# Nanobody mutants against an HsdR N-terminal domain protein

The target is a type I restriction enzyme HsdR N-terminal domain-containing protein from Bacillota.

Target sequence: NETGDIIDTLSGISLKDTPEERVRQRFIGILQTDYGYAKANIAREVPVQQGSKILLSTDEAEIRADIVVYANKKACLERDQGNILFVVECKKPTVTEGYTQLVSYINNTSAIGGVWTNGEGMYVYKKRNGGEIGLDEILTLPRY

Starting nanobody, numbered sequentially along the chain: EVQLVESGGGLVQAGGSLRLSCVASGITSDDNLLAWYRQPPGNERDWVATIFGDGTNYADSVKGRFTVSRDNAKNTLYLQMNSLEPEDTATYYCWDFQRDIWGQGTLVTVSS

The predicted pose of the binder on its target:
Amino acid sequence: NETGDIIDTLSGISLKDTPEERVRQRFIGILQTDYGYAKANIAREVPVQQGSKILLSTDEAEIRADIVVYANKKACLERDQGNILFVVECKKPTVTEGYTQLVSYINNTSAIGGVWTNGEGMYVYKKRNGGEIGLDEILTLPRY
Amino acid sequence: EVQLVESGGGLVQAGGSLRLSCVASGITSDDNLLAWYRQPPGNERDWVATIFGDGTNYADSVKGRFTVSRDNAKNTLYLQMNSLEPEDTATYYCWDFQRDIWGQGTLVTVSS
């Protein structure tokens, strides 16, 4: 981090420049350029609720989905967990964990699937058939 | 077990129209993300159109010519193809994201 700051491409605000934030910002770009998702439907660092209660980590910090793609602009503006298309979990390049976090995000929202990425790999998941806990990896992220 | 079955393909002259259908053997709803893909002869499978809820989107090559829609009462996904061009020649497949299943495909041949 030579400058200490990175610009959030969604809001234009200055953020701390970390390896994970670099992955997050690049993937926000990929969603738009490679998969056709509108900027207005994409949000960063969204708190995740279970019912009316925001999920907390073991140290009582809010658990936040790294990127959320909503079904439409209104859902994005309102942070409507009932109208989420996908959630994305971003990790820094050397990290290979995060599946449990993605499962939690998908199970607590209307999301139909999710993505895990560390900038080097990209894995797409959907909910398992029959309501089983966990996710199934699939080959294709839908274009929209 | 859910299956997807495409139909409506055939031979059509350039400038013509076809309507493809994809019938699911199980229930579909607005919560299902459904899509059309196509595979031109000797080429990779390419995305054509997606429908989720009330939202639709299309590959640039088909915008303005193709319309995706669904009838949840009939568990059917449609692709209306107008102003067909020889480059639209392909086997067309439907895909249900949540079930991760593909249909067997229906061949569309557009002759000049």
């Amino acid at each position: 981090n030579e400058t200490g700051d990175i610009i959030d491409t969604l809001s234009g605000i200055s953020l701390k420049d970390t390896p994970e934030e670099r992955v997050r910002q690049r993937f926000i770009g990929i969603l738009q350029t490679d998969y056709g998702y509108a900027k207005a439907n994409i949000a960063r660092e969204v708190p995740v609720q279970q019912g009316s209660k925001i999920l907390l980590s073991t140290d009582e910090a809010e658990i936040r989905a790294d990127i959320v793609v909503y079904a439409n602009k209104k859902a994005c503006l309102e942070r409507d967990q009932g109208n989420i298309l996908f959630v994305v979990e971003c990790k820094k390049p050397t990290v290979t964990e995060g599946y449990t976090q993605l499962v939690s995000y998908i199970n607590n929202t209307s999301a139909i699937g999710g993505v895990w990425t560390n900038g080097e790999g990209m894995y797409v998941y959907k909910k398992r058939n029959g309501g089983e806990i966990g996710l199934d990896e699939i080959l294709t992220l839908p274009r929209y | 077990e859910v299956q997807l079955v495409e139909s409506g393909g055939g031979l059509v002259q350039a400038g013509g129209s076809l309507r493809l259908s994809c019938v699911a053997s199980g229930i579909t709803s607005d919560d299902n993300l459904l899509a059309w893909y196509r595979q031109p002869p000797g080429n990779e499978r390419d995305w054509v159109a997606t429908i989720f809820g009330d939202g639709t989107n299309y590959a640039d090559s088909v915008k303005g010519r193709f319309t995706v829609s669904r009838d949840n009462a009939k568990n059917t996904l449609y692709l209306q193809m107008n102003s067909l061009e020889p480059e639209d020649t392909a086997t067309y497949y439907c895909w249900d994201f949540q079930r991760d299943i593909w249909g067997q495909g229906t061949l569309v041949t557009v002759s000049s």

All structures here are computed, so every effect on binding is a prediction rather than a measurement.

## CDR2 and its neighbors

The first mutant changes F to Y at position 52 and G to R at position 53, and it ranks better than the start. Y52 keeps the ring's contacts with target L85 and I112, exchanging A71 for Y144. Where glycine makes no lasting contact, R53 hydrogen-bonds to target N83 and the backbone of G82. The long polar side chain plausibly helps, although neither mutation is tested alone. This mutant becomes the parent.

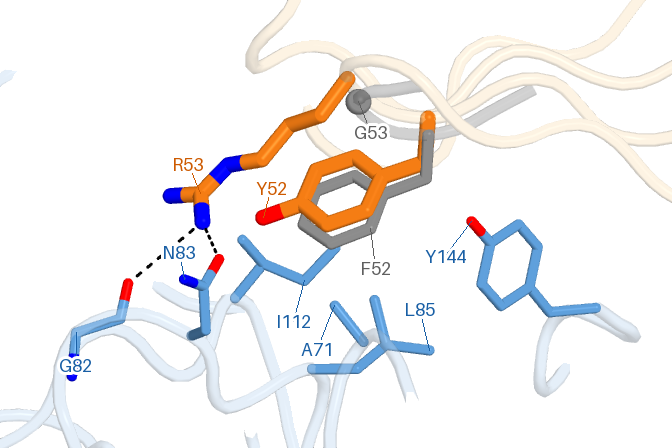
F to Y at position 52 and G to R at 53, with old side chains gray, new ones orange, and target residues, including G82, N83 and L85, blue. Only one of the repeated predictions is pictured each time, with dashes for its possible hydrogen bonds; a bond that most other predictions lack is treated as absent in the text.

Changing T to I at position 28 and D to E at position 54 leaves the ranking about level. Neither site engages the target steadily before or after, and the parent is retained.

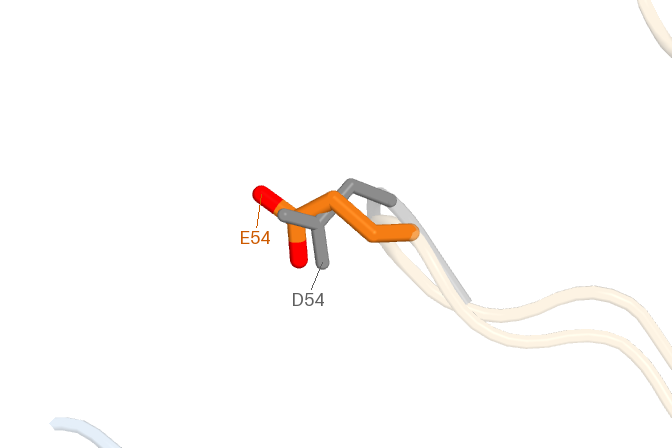
D to E at position 54, with no target residue near enough to draw.

With Y to P at position 52, G to M at position 55 and F to V at position 97, predicted binding is far weaker. The mutant cannot be placed reliably on the target. In the parent, Y52 lies against target L85, I112 and Y144, G55 grazes Y144, and F97 sits among residues including I112, I138 and P142. Losing both rings probably removes much of the nonpolar contact.

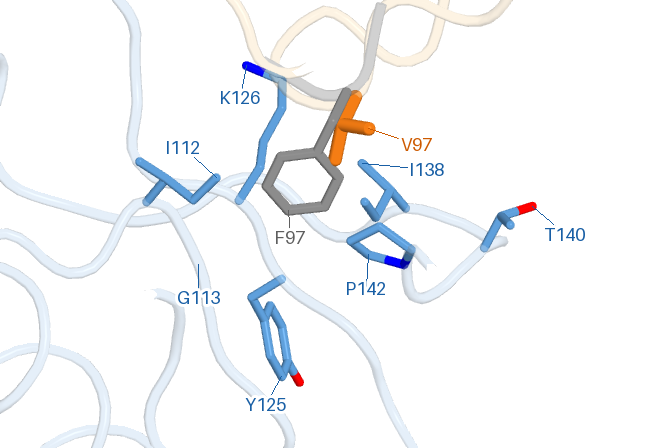
F to V at position 97, overlaid on the parent's pose near target I112, I138 and P142.

The calculation favors the combination of G to F at position 55, T to S at position 56 and F to Y at position 97. F55 now rests against target Y144, while binder positions 50 and 56 lose touch with that ring. Y97 stays in the same pocket, trades target G113 for F86, and hydrogen-bonds to the backbone of Y125. Either aromatic substitution could explain the gain, and all three mutations carry forward.

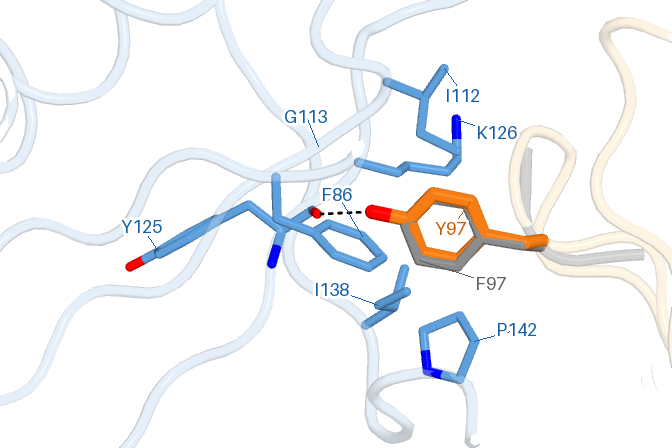
F to Y at position 97, with target F86, I112, Y125 and P142.

## The nonpolar center around target I112 and P142

A mutant carrying T to I at position 50, Y to D at position 52 and Y to L at position 97 ranks far worse. Its binding geometry is uncertain. Isoleucine and leucine lack the hydroxyls that suit T50 and Y97 to bonding with the target backbone at R143 and Y125, and aspartate would put a charge beside target L85.

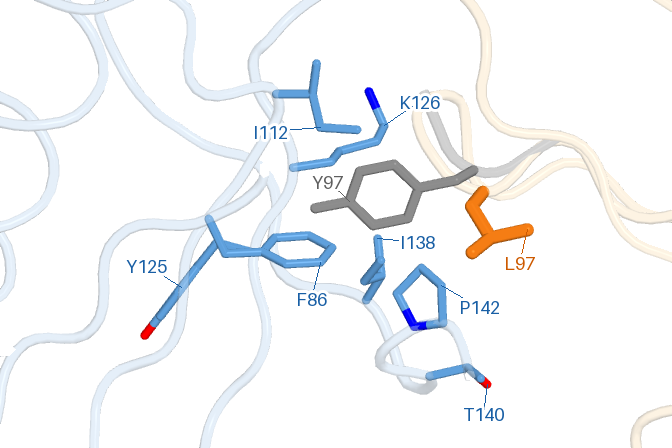
Y to L at position 97, overlaid on the parent's pose near target F86, I112 and Y125.

Y to F at position 52, paired with W to L at position 95, is strongly disfavored by the calculation. No dependable complex emerges. The parent's Y52 touches target L85, and its W95 covers target T140 and P142. Because the starting design accommodates F52, loss of the broad tryptophan ring is the likelier cause, though it is not isolated.

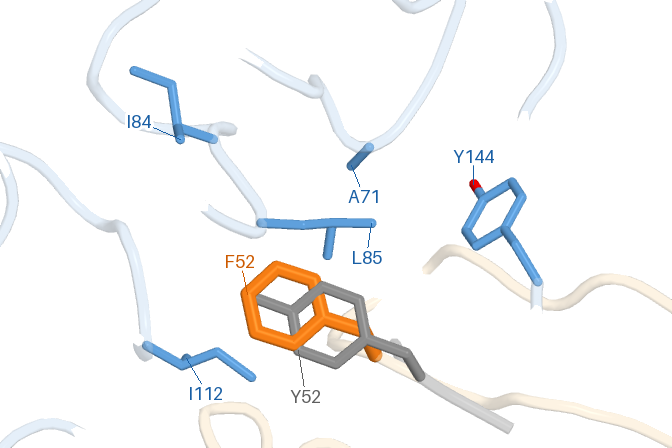
Y to F at position 52, with target A71, L85, I112 and Y144.

Predicted binding is much weaker after changing L to I at position 33, W to Y at position 95 and D to I at position 100. The new contacts are unresolved. In the parent, L33 and W95 both meet target P142, and D100 lies against target K126 and I138. Reshaping the first pair may spoil the fit, while isoleucine at 100 removes a negative charge near the lysine.

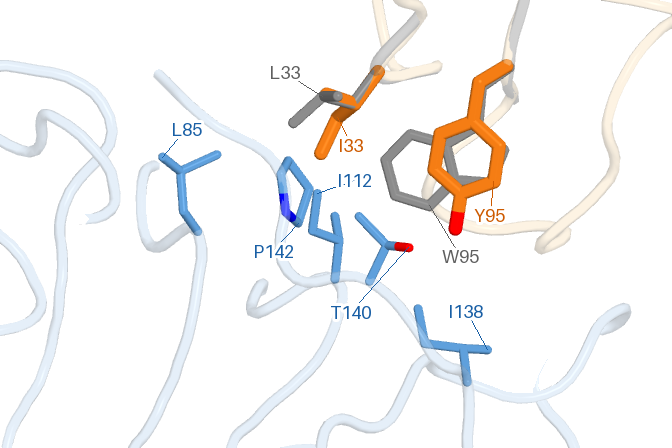
L to I at position 33 and W to Y at 95, overlaid on the parent's pose near target I112, T140 and P142.

The next mutant combines L to I at position 33, T to I at position 50 and Y to I at position 97, and ranks far worse. It has no trustworthy placement. Isoleucine is nonpolar but branches close to the backbone, so it may poorly replace L33 and Y97 against target I112 and P142. Its side chain also cannot hydrogen-bond to target R143.

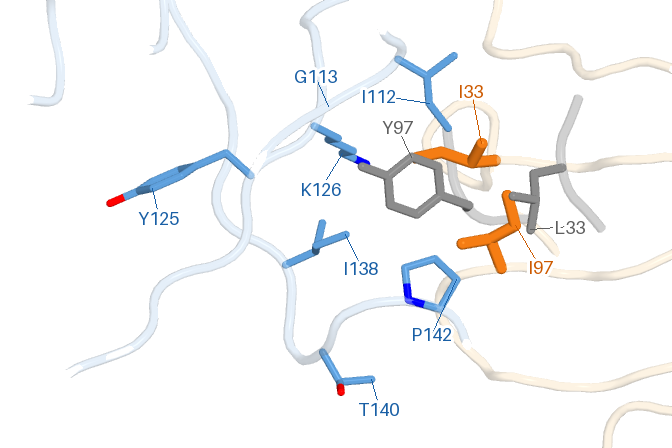
Y to I at position 97 and L to I at 33, with target I112, I138 and P142.

The calculation strongly disfavors T to Y at position 50, Y to F at position 52, Y to H at position 97 and D to E at position 100 together. The complex is too uncertain to assign contacts. Tyrosine may crowd the site where T50 meets target R143, and histidine offers a smaller, more polar ring to target F86, I112 and I138.

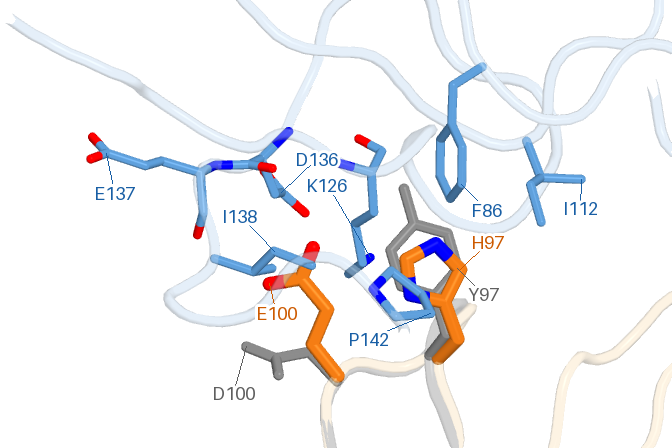
Y to H at position 97 and D to E at 100, overlaid on the parent's pose near target I112, K126 and I138.

## Target Y144 and the CDR3 pocket

Reverting F to G at position 55 and Y to F at position 97 makes predicted binding far weaker. No reliable arrangement is found. The reversions remove a ring from target Y144 and a hydrogen bond to target Y125. However, G55 and F97 both occur in earlier parents, so these contacts do not explain the size of the drop.

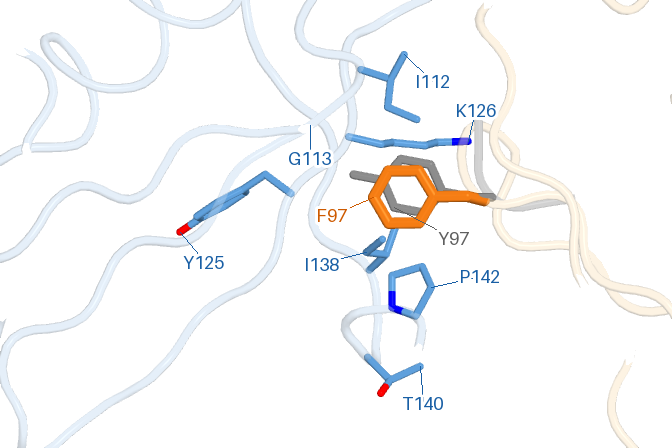
Y to F at position 97, with target I112, G113, Y125 and P142.

With N to Y at position 57 and Y to I at position 97, the design ranks far worse. Its position on the target is undetermined. The parent's N57 touches target Y144 and bonds to its backbone, where tyrosine may be too bulky. Isoleucine at 97 again takes the ring out of the pocket by target I112 and P142.

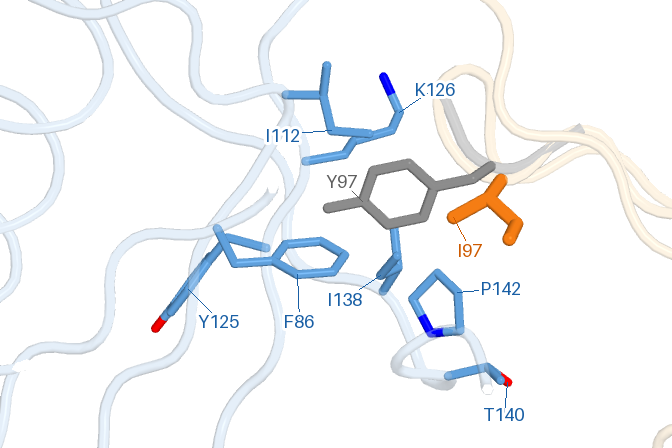
Y to I at position 97, overlaid on the parent's pose near target F86, I112 and P142.

Changing D to E at position 54, F to G at position 55, N to H at position 57 and Y to F at position 97 gives stronger predicted binding. H57 lies against target Y144 without asparagine's hydrogen bond, while E54 and G55 make no persistent contact. F97 loses the bond to target Y125 but adds contact with G113. Elsewhere, binder T50 regains target Y144, and binder Y52 reaches target A71.

The same two reversions are strongly disfavored without E54 and H57, so one or both of these make the difference. H57 is the more plausible because it touches the target. All four mutations enter the parent.

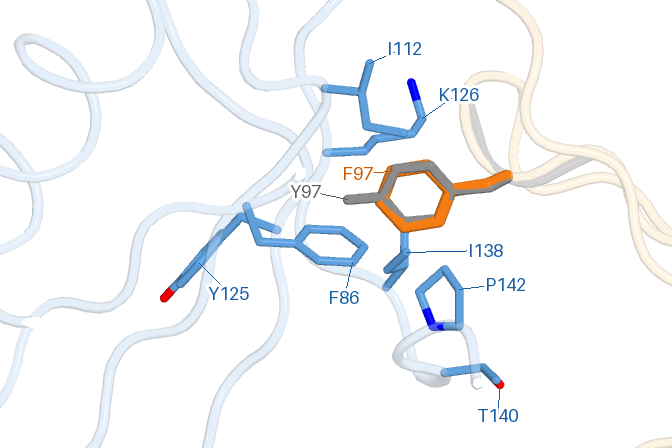
Y to F at position 97, with target F86, I112, K126 and P142.

## CDR1 and the surrounding contacts

Together, L to Y at position 33, T to W at position 50 and D to H at position 100 are heavily disfavored by the calculation. The mutant does not dock convincingly. Large rings may not fit where L33 meets target I112 and P142 or where T50 meets target R143 and Y144. The acid beside target K126 is also lost.

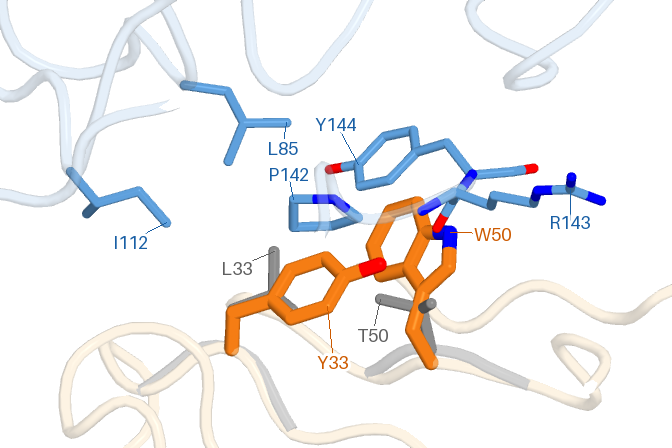
T to W at position 50 and L to Y at 33, overlaid on the parent's pose near target I112, R143 and Y144.

D to N at position 31 with Y to E at position 52 ranks far worse. The resulting interface is poorly defined. D31 only brushes target I112, whereas Y52 covers target A71, L85 and I112, so a carboxylate on this nonpolar patch is the likelier problem.

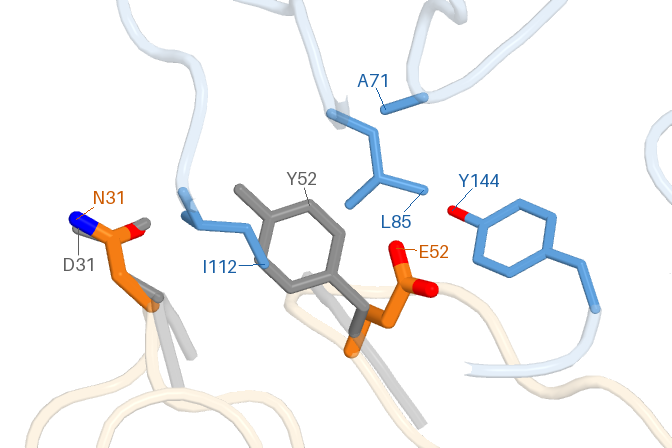
Y to E at position 52 and D to N at 31, overlaid on the parent's pose near target A71, L85 and I112.

For H to V at position 57, W to M at position 95 and Q to Y at position 98, predicted binding is much weaker. The new contacts cannot be read with confidence. The mutations remove rings from target Y144 and from T140 and P142. They also add bulk where Q98 touches target I112 and bonds through its own backbone to K126. Any of these could contribute.

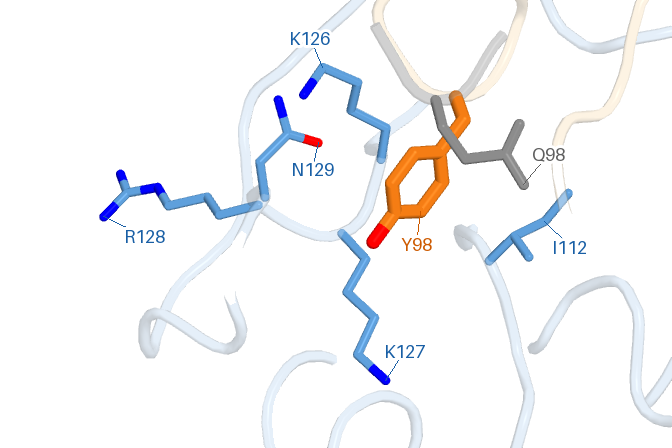
Q to Y at position 98, overlaid on the parent's pose near target I112, K126 and N129.

A mutant with L to S at position 33, Y to H at position 52 and F to R at position 97 ranks far worse. It lacks a credible bound structure. All three parent residues touch target I112, and polar or charged replacements probably suit that surface poorly.

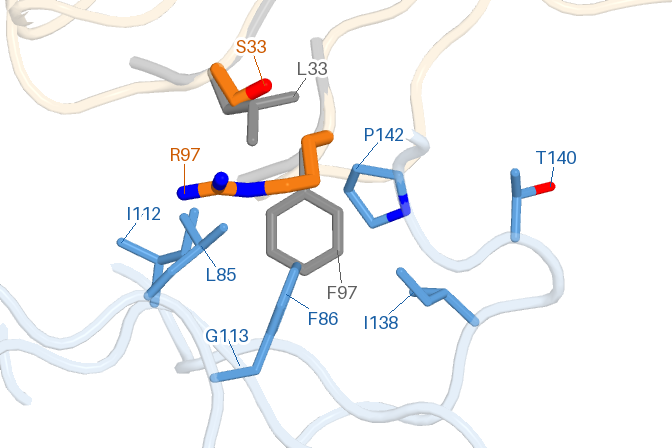
F to R at position 97 and L to S at 33, overlaid on the parent's pose near target F86, I112 and P142.

## The CDR2 turn and the central face

T to I at position 28, E to G at position 54, G to S at position 55 and S to T at position 56 together weaken predicted binding. S55 gains a hydrogen bond to target Y144, and the other sites have no stable contact before or after. The contacts do not explain the decline, which might reflect altered loop flexibility.

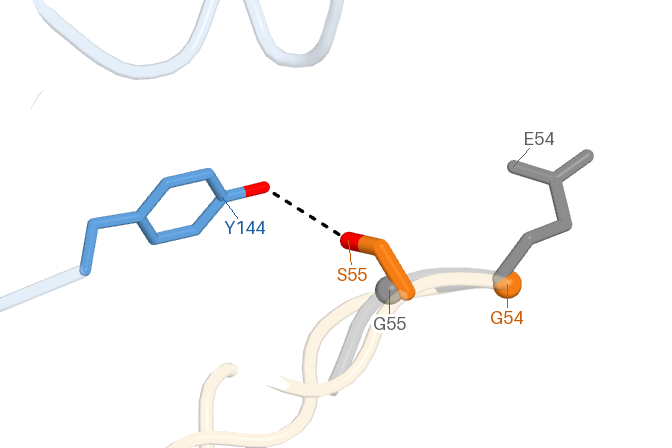
G to S at position 55 and E to G at 54, with target Y144.

The set of T to V at position 50, Y to D at position 52, F to Y at position 97 and D to E at position 100 is strongly disfavored by the calculation. Its placement is unreliable. Y97 is tolerated in an earlier parent, so suspicion falls more on the charge beside target A71, L85 and I112, or on the missing hydroxyl near target R143.

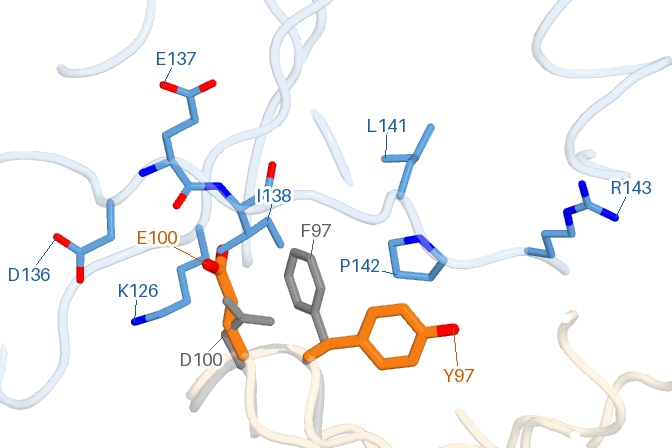
F to Y at position 97 and D to E at 100, overlaid on the parent's pose near target K126, I138 and P142.

## The whole interface

The best design is the last parent: EVQLVESGGGLVQAGGSLRLSCVASGITSDDNLLAWYRQPPGNERDWVATIYREGSHYADSVKGRFTVSRDNAKNTLYLQMNSLEPEDTATYYCWDFQRDIWGQGTLVTVSS

It ranks far better than the start, and its interface is predicted with confidence. It carries F to Y at position 52, G to R at 53, D to E at 54, T to S at 56 and N to H at 57, all in CDR2.

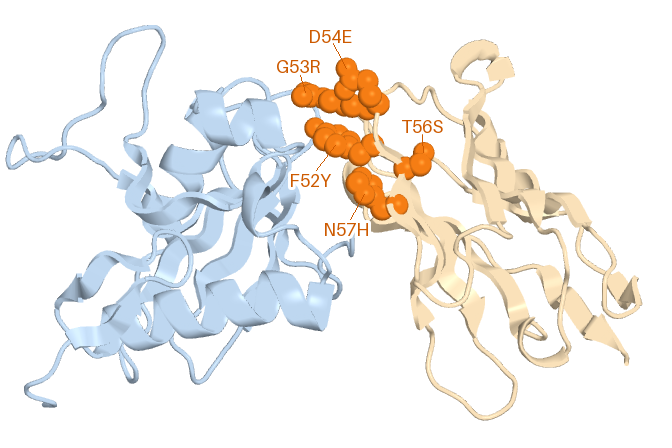
The final complex, with the target pale blue, the binder pale orange and side chains that differ from the start as orange spheres.

The predictions favor a closely fitted nonpolar center: binder L33 against target I112 and P142, W95 over target T140 and P142, tyrosine or phenylalanine at 52 by target L85, and either of those rings at 97 in the pocket by target I112 and I138. The better ring at 97 may depend on the rest of the sequence.

Around this center, the favored design uses a small hydroxyl side chain at 50 to bond to the backbone of target R143, and arginine at 53 to reach target G82 and N83. Binder H57 and framework W47 lie against target Y144, while binder Q98 and D100 meet target K126.

The calculation disfavors mutants with an acid at 52, a smaller residue at 95, an aliphatic or charged residue at 97, or replacements for L33 and T50. An extra hydrogen bond at the edge does not guarantee stronger predicted binding. Because every mutant carries several mutations, these preferences are inferences from combinations.